The target is a beta-hydroxyacyl-ACP dehydratase, or possibly one domain of it, from unclassified Elusimicrobiota.

Target sequence: MNTLKHDAAAGLKDFASPRKGEIEAVFLFPSELAVFSGHFPGRPIVPGILELEMVRAVMERFTGAALRLVSVEKAKFLREVKPGDRILLSLSFTSSGGRFSVKGKSSVGEEKAAQIELTLESEKVNIP

Starting minibinder sequence: NAIKFLIIMIELILEFLEQFDLDGDDDSPITFEVSIPPVPFDEDEFKPFIDKKLAKIINAFFYGDEFTFTKKELKKLKKEFKKALKELKAQQ

This is the structural model for those sequences.
């Protein structure tokens, strides 16, 4: 099992689609997750690559399809995210030909944490 | 210890890199942009075990830094990380 994929899915607590092409999701990563194995004492952080995996995890849950990461157009990390932080992730996406163009913004409380733009591709297309 | 920590971090980076189609015609770069200084691990602690260039790239993937990688560069990095991982595991 992929550690990043497993831990991103485990961190996803809830999601909903308030409008077409939009998703709101909540993440929380407990410090016991495998991705935090061997982290420095007193300074565990959610790695940037795990924040990117959050977007894919939400899109897989929403679409019901296995998705792979084709490209990252933007990944801007504005503050540290720590295990135990409640992360709000807001996504907007468009789709064409089995590809999803996704823009995501995450926050912890009222503080912006990340701005992400990436492209996902369906491995088994069941989504129009 | 430092070797075990490096093994875990490299395995996560390789897992992340396996998602990309590095042989495709898509020329989209991977860009990390940081508005707050990253919180790096101490590269000097890892110097005896891993190349300084690779240590900086590990910091970029975990804590963020401004890097843009071409698919060719990612292929090379993937090979370098696999070699480093093999050497680190041999030291355990």
């Amino acid at each position: 099992m992929n550690t990043l994929k497993h831990d991103a899915a485990a961190g996803l607590k809830d999601f909903a689609s308030p409008r077409k092409g939009e998703i709101e999701a909540v993440f929380l990563f407990p410090s016991e997750l495998a991705v935090f194995s061997g982290h420095f004492p007193g300074r565990p952080i959610v790695p940037g690559i795990l924040e990117l995996e959050m977007v894919r995890a939400v899109m897989e849950r929403f679409t019901g399809a296995a998705l792979r990461l084709v490209s990252v157009e933007k990944a801007k990390f504005l503050r540290e995210v720590k295990p135990g932080d409640r992360i709000l992730l807001s996504l907007s996406f468009t789709s064409s030909g089995g590809r999803f163009s996704v823009k995501g913004k995450s926050s912890v409380g009222e503080e912006k944490a990340a701005q992400i733009e990436l492209t996902l591709e369906s491995e088994k297309v069941n989504i129009p | 210890n430092a070797i075990k920590f490096l093994i875990i971090m490299i395995e996560l980076i390789l897992e992340f890199l396996e998602q990309f189609d590095l042989d495709g015609d898509d020329d989209s770069p991977i860009t990390f942009e940081v508005s707050i200084p990253p919180v790096p691990f101490d590269e000097d602690e890892f110097k005896p075990f891993i190349d300084k260039k690779l240590a900086k790239i590990i910091n970029a993937f975990f804590y963020g830094d401004e890097f843009t990688f071409t698919k060719k560069e990612l292929k090379k990095l993937k090979k370098e990380f696999k070699k480093a991982l093999k050497e680190l595991k041999a030291q355990q």

Nothing here is measured in a lab: all structures are predicted, and each outcome rests on the prediction model's score for the interface.

## Candidate 1

Q19E/F20W is level with the starting design by the score and is not kept. Binder residue 19 trades hydrogen bonds to the target's Glu53 and Arg56 for a salt bridge to Lys5 and hydrogen bonds to Asn2 and the Leu69 backbone. The binder's Trp20 retains contact with target Leu69 and Val72 but loses Val70 and Ser71. These gains and losses may cancel.

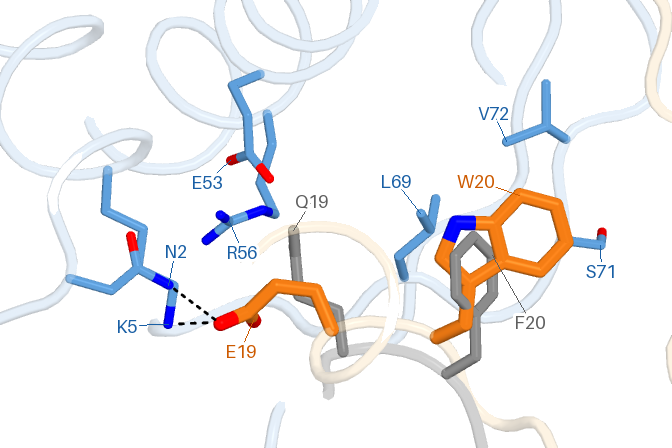
Q19E/F20W near target Lys5, Glu53, Arg56, Leu69 and Val72, with old side chains gray, new ones orange and target residues blue. Only one of the repeated predictions is pictured each time, with dashes for its possible hydrogen bonds; the text follows the consensus of the predictions, so the two can differ.

## Candidate 2

By the score, F32H is inferior. The binder's Phe32 lies in a strand and rests against the target's Ala75 and Phe77. With histidine, the model cannot place the binder confidently. A smaller, more polar ring probably suits this hydrophobic patch less well.

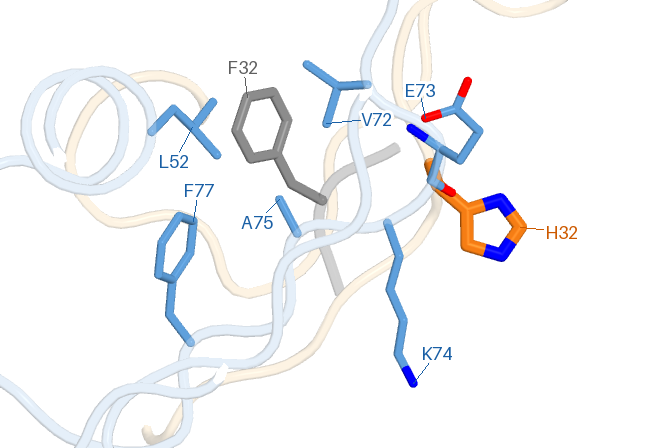
F32H, laid onto the earlier design's pose, near target Ala75 and Phe77.

## Candidate 3

F16W/F61T scores as far inferior, and no reliable complex emerges. The binder's Phe16, in its first helix, contacts target Ile49, Leu52 and Leu69. Its Phe61, in the third helix, also covers Ile49 and pairs with that residue's backbone. Enlarging one ring or removing the other could each disturb this shared nonpolar surface.

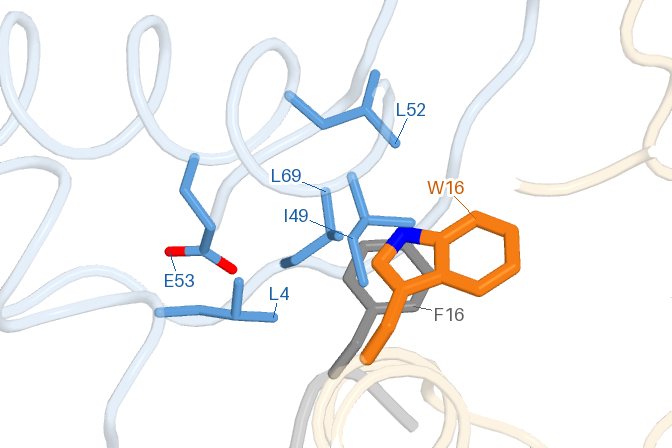
F16W near target Ile49, Leu52 and Leu69.

## Candidate 4

The score rates E15L/I36V far inferior, and the binder's position becomes uncertain. Its helical Glu15 normally hydrogen-bonds to the backbone of target Thr3, Leu4 and Lys5, which a leucine side chain cannot do. Valine also shortens the binder's Ile36, a loop residue against target Leu78 and Arg79. The lost hydrogen bonds are a plausible cause, though not an isolated one.

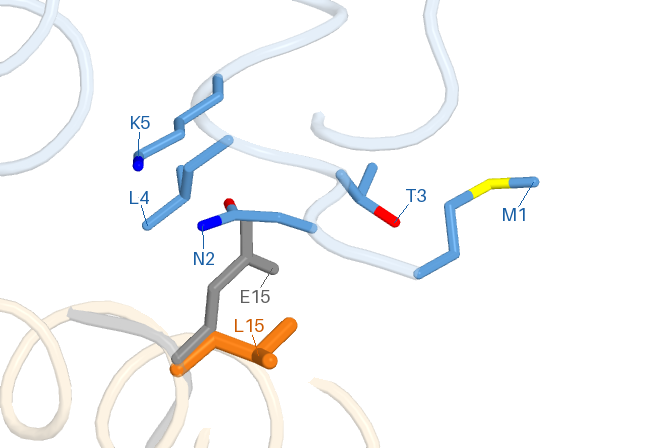
E15L beside target Met1 through Lys5.

## Candidate 5

F16L/F20M is far inferior by the score, with no dependable arrangement predicted. It removes two binder rings that meet at the target's Leu69: Phe16, and Phe20, which lies along the target strand from Leu69 to Val72. Both replacements are hydrophobic, suggesting that size or shape also matters in at least one position.

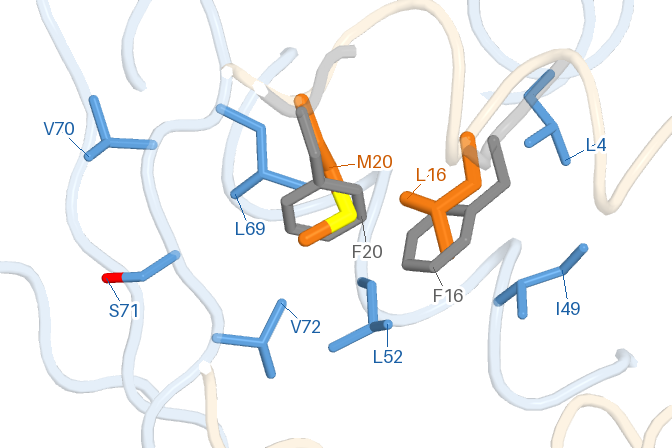
F16L/F20M near target Ile49, Leu52 and Leu69 through Val72.

## Candidate 6

With F16W/Y63T, the score is far inferior and the docking uncertain. Threonine removes the ring that the binder's Tyr63, in the third helix, sets against target Ile45. Tryptophan at binder position 16 has now accompanied two large drops, which casts suspicion on it without clearing either partner substitution.

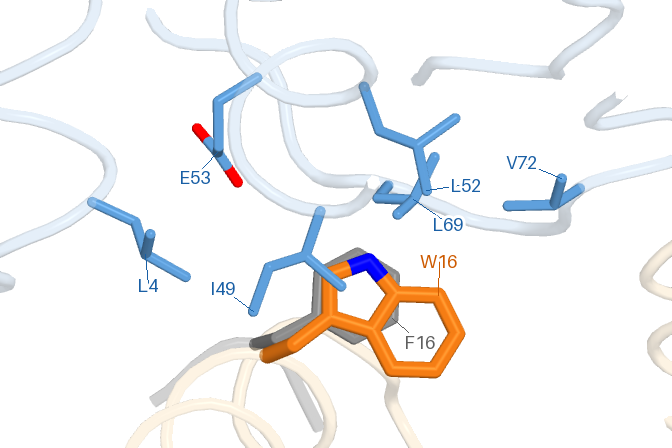
F16W near target Leu4, Ile49, Leu52 and Leu69.

## Candidate 7

E15Y/Y63F comes out far inferior by the score, lacking a trustworthy predicted complex. The binder's Phe63 retains a ring that could cover target Ile45, losing only a hydroxyl. Its Tyr15 is the more drastic change, replacing a carboxylate well suited to the backbone NH groups near the target's N-terminus. That loss would fit candidate 4 too, although the hydroxyl may also matter.

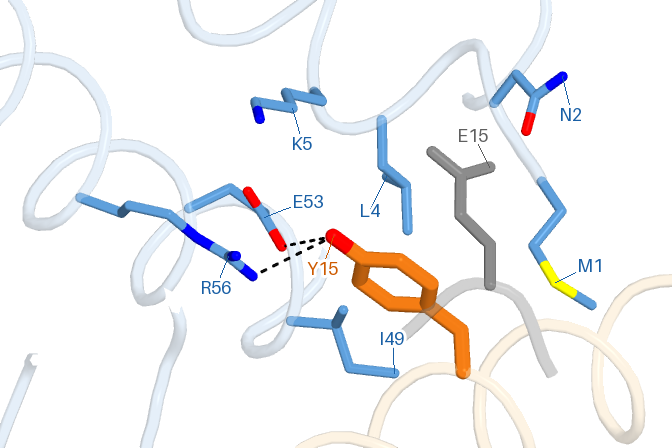
E15Y near target Asn2, Leu4 and Lys5.

## Candidate 8

The score finds E45Q/F46L comparable to the best design so far, and it is not kept. In the binder's second helix, neither Glu45 nor Gln45 makes lasting contact with the target. Leu46 only grazes target Phe40, which Phe46 rested against, while binder Thr31 gains a backbone hydrogen bond to target Val72. The ring at position 46 seems dispensable.

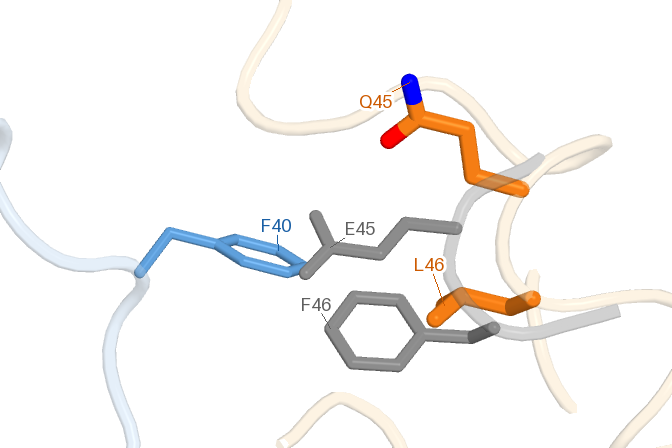
E45Q/F46L with target Phe40.

## Candidate 9

F20Q is far inferior by the score, and the binding geometry is unresolved. This single substitution isolates the binder's Phe20. A flexible, polar amide probably cannot replace the broad nonpolar face that it lays across target Leu69, Val70, Ser71 and Val72.

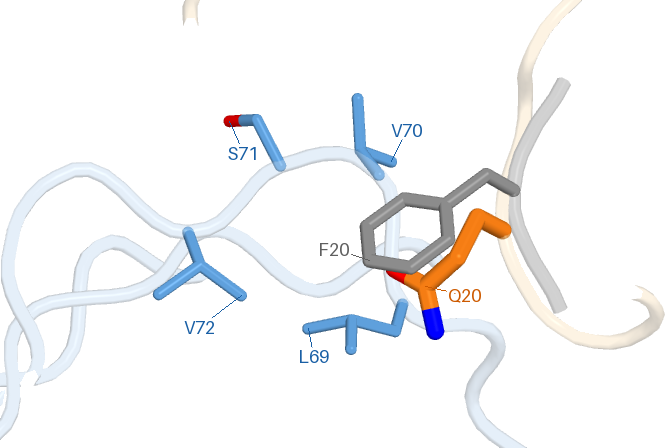
F20Q beside target Leu69 through Val72.

## Candidate 10

The score for F20H is inferior, again without a confident placement. The drop is smaller than with glutamine, so a flat ring may preserve some of the fit against target Leu69 through Val72. Given that tryptophan was tolerated in candidate 1, binder position 20 appears to prefer a large, hydrophobic aromatic.

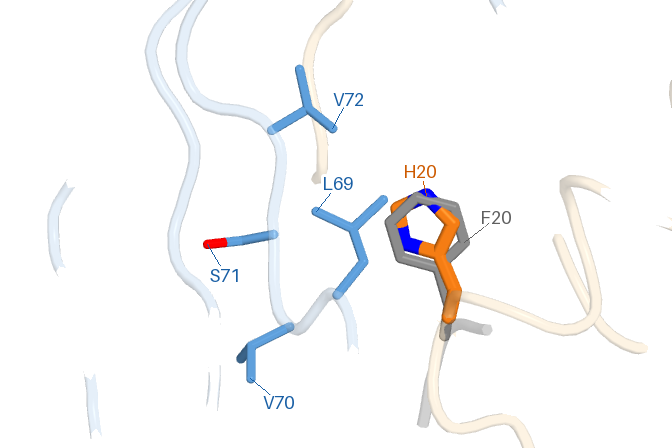
F20H beside target Leu69 through Val72.

## Candidate 11

P29G is far superior by the score and becomes the best design so far. The binder's Pro29, just before its strand, only brushes target Val72 and Glu73, whereas Gly29 forms a backbone hydrogen bond with Val72. Glycine supplies flexibility and the backbone NH that proline lacks, which probably lets the strand pairing extend.

Nearby, binder Asp26 gains a salt bridge to target Arg68 and contact with Val70, though it also approaches the like-charged Glu121. Farther along the strand, binder Glu33 loses its backbone bond to target Phe77.

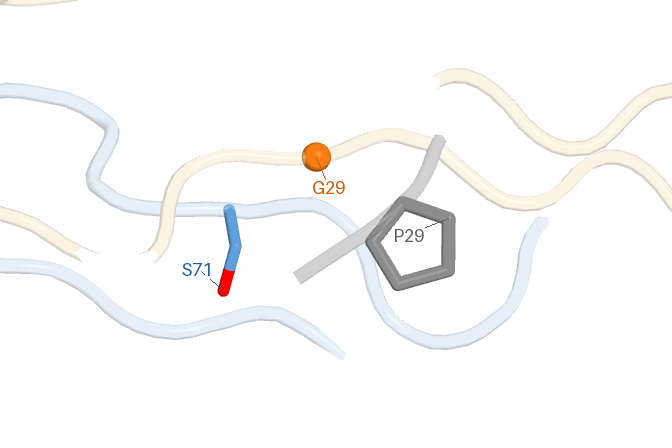
P29G near target Ser71.

## Candidate 12

By the score, F5I/P40T is superior and is carried forward. The binder's Phe5, in the first helix, spans target Gly38 through Pro41, while Ile5 contacts only Phe40. In a binder loop, Thr40 gives up the faint contacts of Pro40. Binder Glu15 gains a hydrogen bond to target Thr3, but the shrinking contacts at the substituted positions do not explain the improvement.

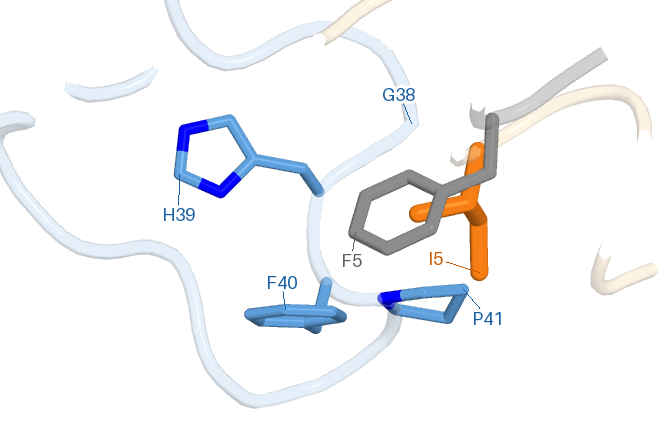
F5I near target Gly38, His39, Phe40 and Pro41.

## Candidate 13

E18D/V34R earns a superior score and is adopted. Binder position 18, in the first helix, has no persistent target contact with either acid. Loop position 34 only skims target Lys76, whether valine or arginine. The contacts offer no explanation, and neither substitution can be credited alone.

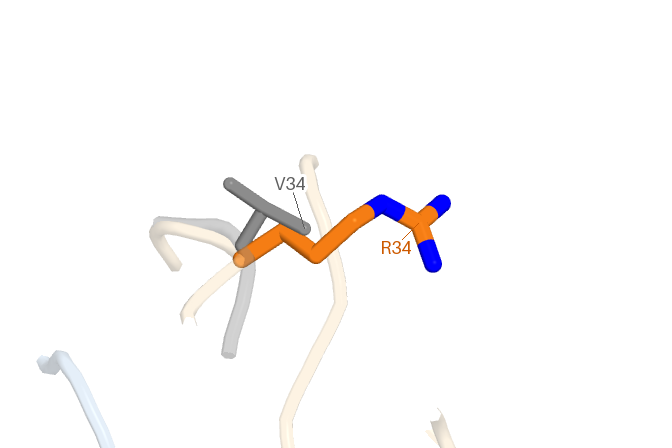
V34R, with no target residue close enough to be drawn.

## Candidate 14

M9F/D26Q is inferior to the best design so far by the score. In the binder's first helix, Phe9 settles against target His39 and Phe40, which Met9 touched only lightly. However, the binder's Asp26 had salt bridges to target Arg68 and Arg99 and contact with Val70, and Gln26 offers only a hydrogen bond to Arg99. Losing that charge pairing may outweigh both the added packing and the relief of repulsion from target Glu121.

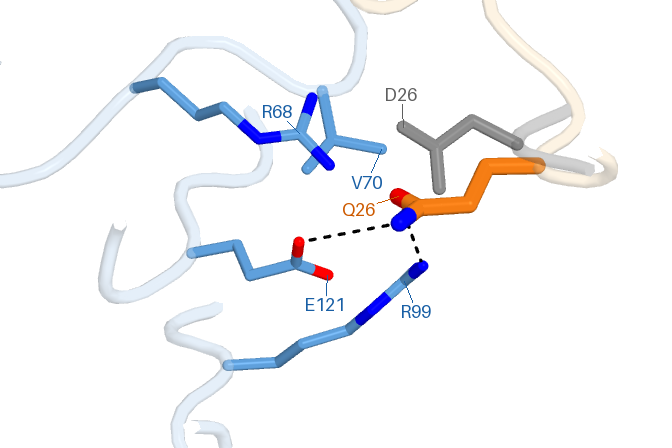
D26Q near target Arg68, Val70, Arg99 and Glu121.

## Candidate 15

The score rates Q19L/I36N superior, and both substitutions are kept. The binder's Leu19 gives up glutamine's hydrogen bonds to target Glu53 and Arg56, but lies against Lys5 and Leu69 and forms a backbone bond with Leu69. Glu19 made that bond without an overall gain in candidate 1, so leucine's nonpolar fit may contribute.

Binder position 36 only grazes target Leu78 before and after, and binder Asp26 loses its salt bridge to target Arg99. Position 19 is the likelier source of the gain, though it is not tested alone.

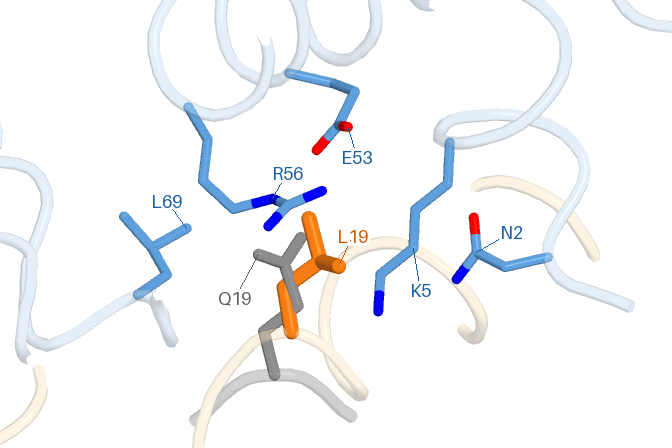
Q19L near target Lys5, Glu53, Arg56 and Leu69.

## Candidate 16

F16W/D21L is far inferior by the score. The binder's Trp16 keeps phenylalanine's contacts with target Leu4, Ile49, Leu52 and Leu69 and adds a hydrogen bond to Glu53. Its Leu21 loses the slight contacts that Asp21 had with target Arg68 and Leu69.

Meanwhile, binder Leu19 loses both its packing and its backbone bond with target Leu69, and binder Phe20 leaves target Val70. The larger ring may displace its neighbors, which would fit all three Trp16 candidates, although each includes another substitution.

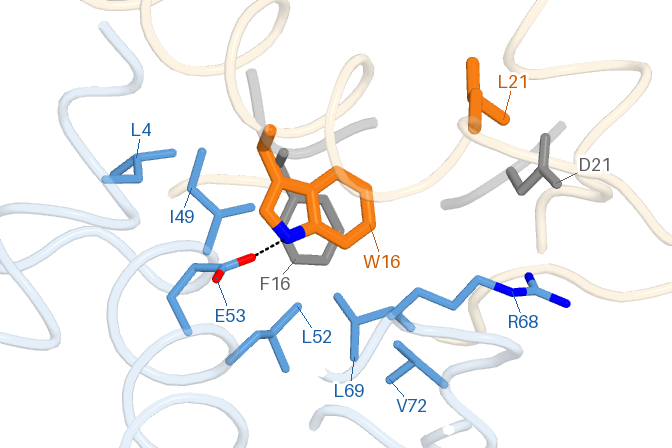
F16W/D21L near target Ile49, Leu52, Glu53, Arg68 and Leu69.

The best design overall is candidate 15, carrying F5I/E18D/Q19L/P29G/V34R/I36N/P40T. It is far superior to the start by the score, and its predicted interface is confident.

Final sequence: NAIKILIIMIELILEFLDLFDLDGDDDSGITFERSNPPVTFDEDEFKPFIDKKLAKIINAFFYGDEFTFTKKELKKLKKEFKKALKELKAQQ

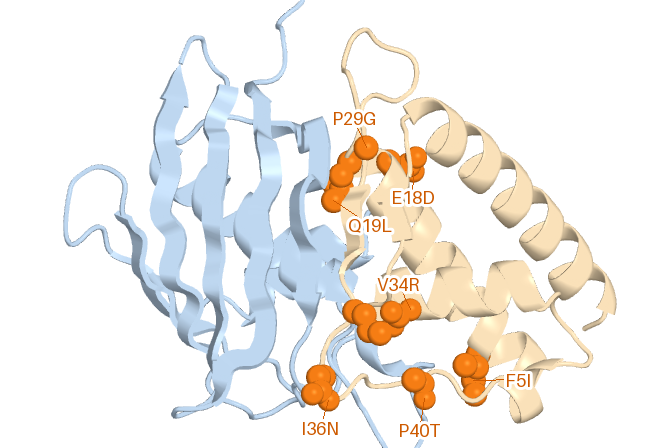
The final complex, with the target pale blue, the binder pale orange and side chains that differ from the start as orange spheres.

The predictions favor a binder that pairs its backbone with the target strand at Val72 and Ala75, with glycine rather than proline at binder position 29. They favor hydrophobic rings at binder positions 20, along target Leu69 to Ser71, and 32, against target Ala75 and Phe77. Polar replacements at either are best avoided.

On evidence from paired substitutions, the predictions also favor binder Phe16 over tryptophan against target Ile49 and Leu52, with Leu19 beside it on target Leu69. Acidic side chains appear to suit binder position 15, at the target's N-terminal backbone, and position 26, near target Arg68. The binder's Phe61, Phe62 and Tyr63 cover target His39, Phe40 and Ile45 to Ile49 and seem worth retaining, though none is tested alone. Avoid extra bulk that adds a contact at the expense of neighboring packing and backbone bonds.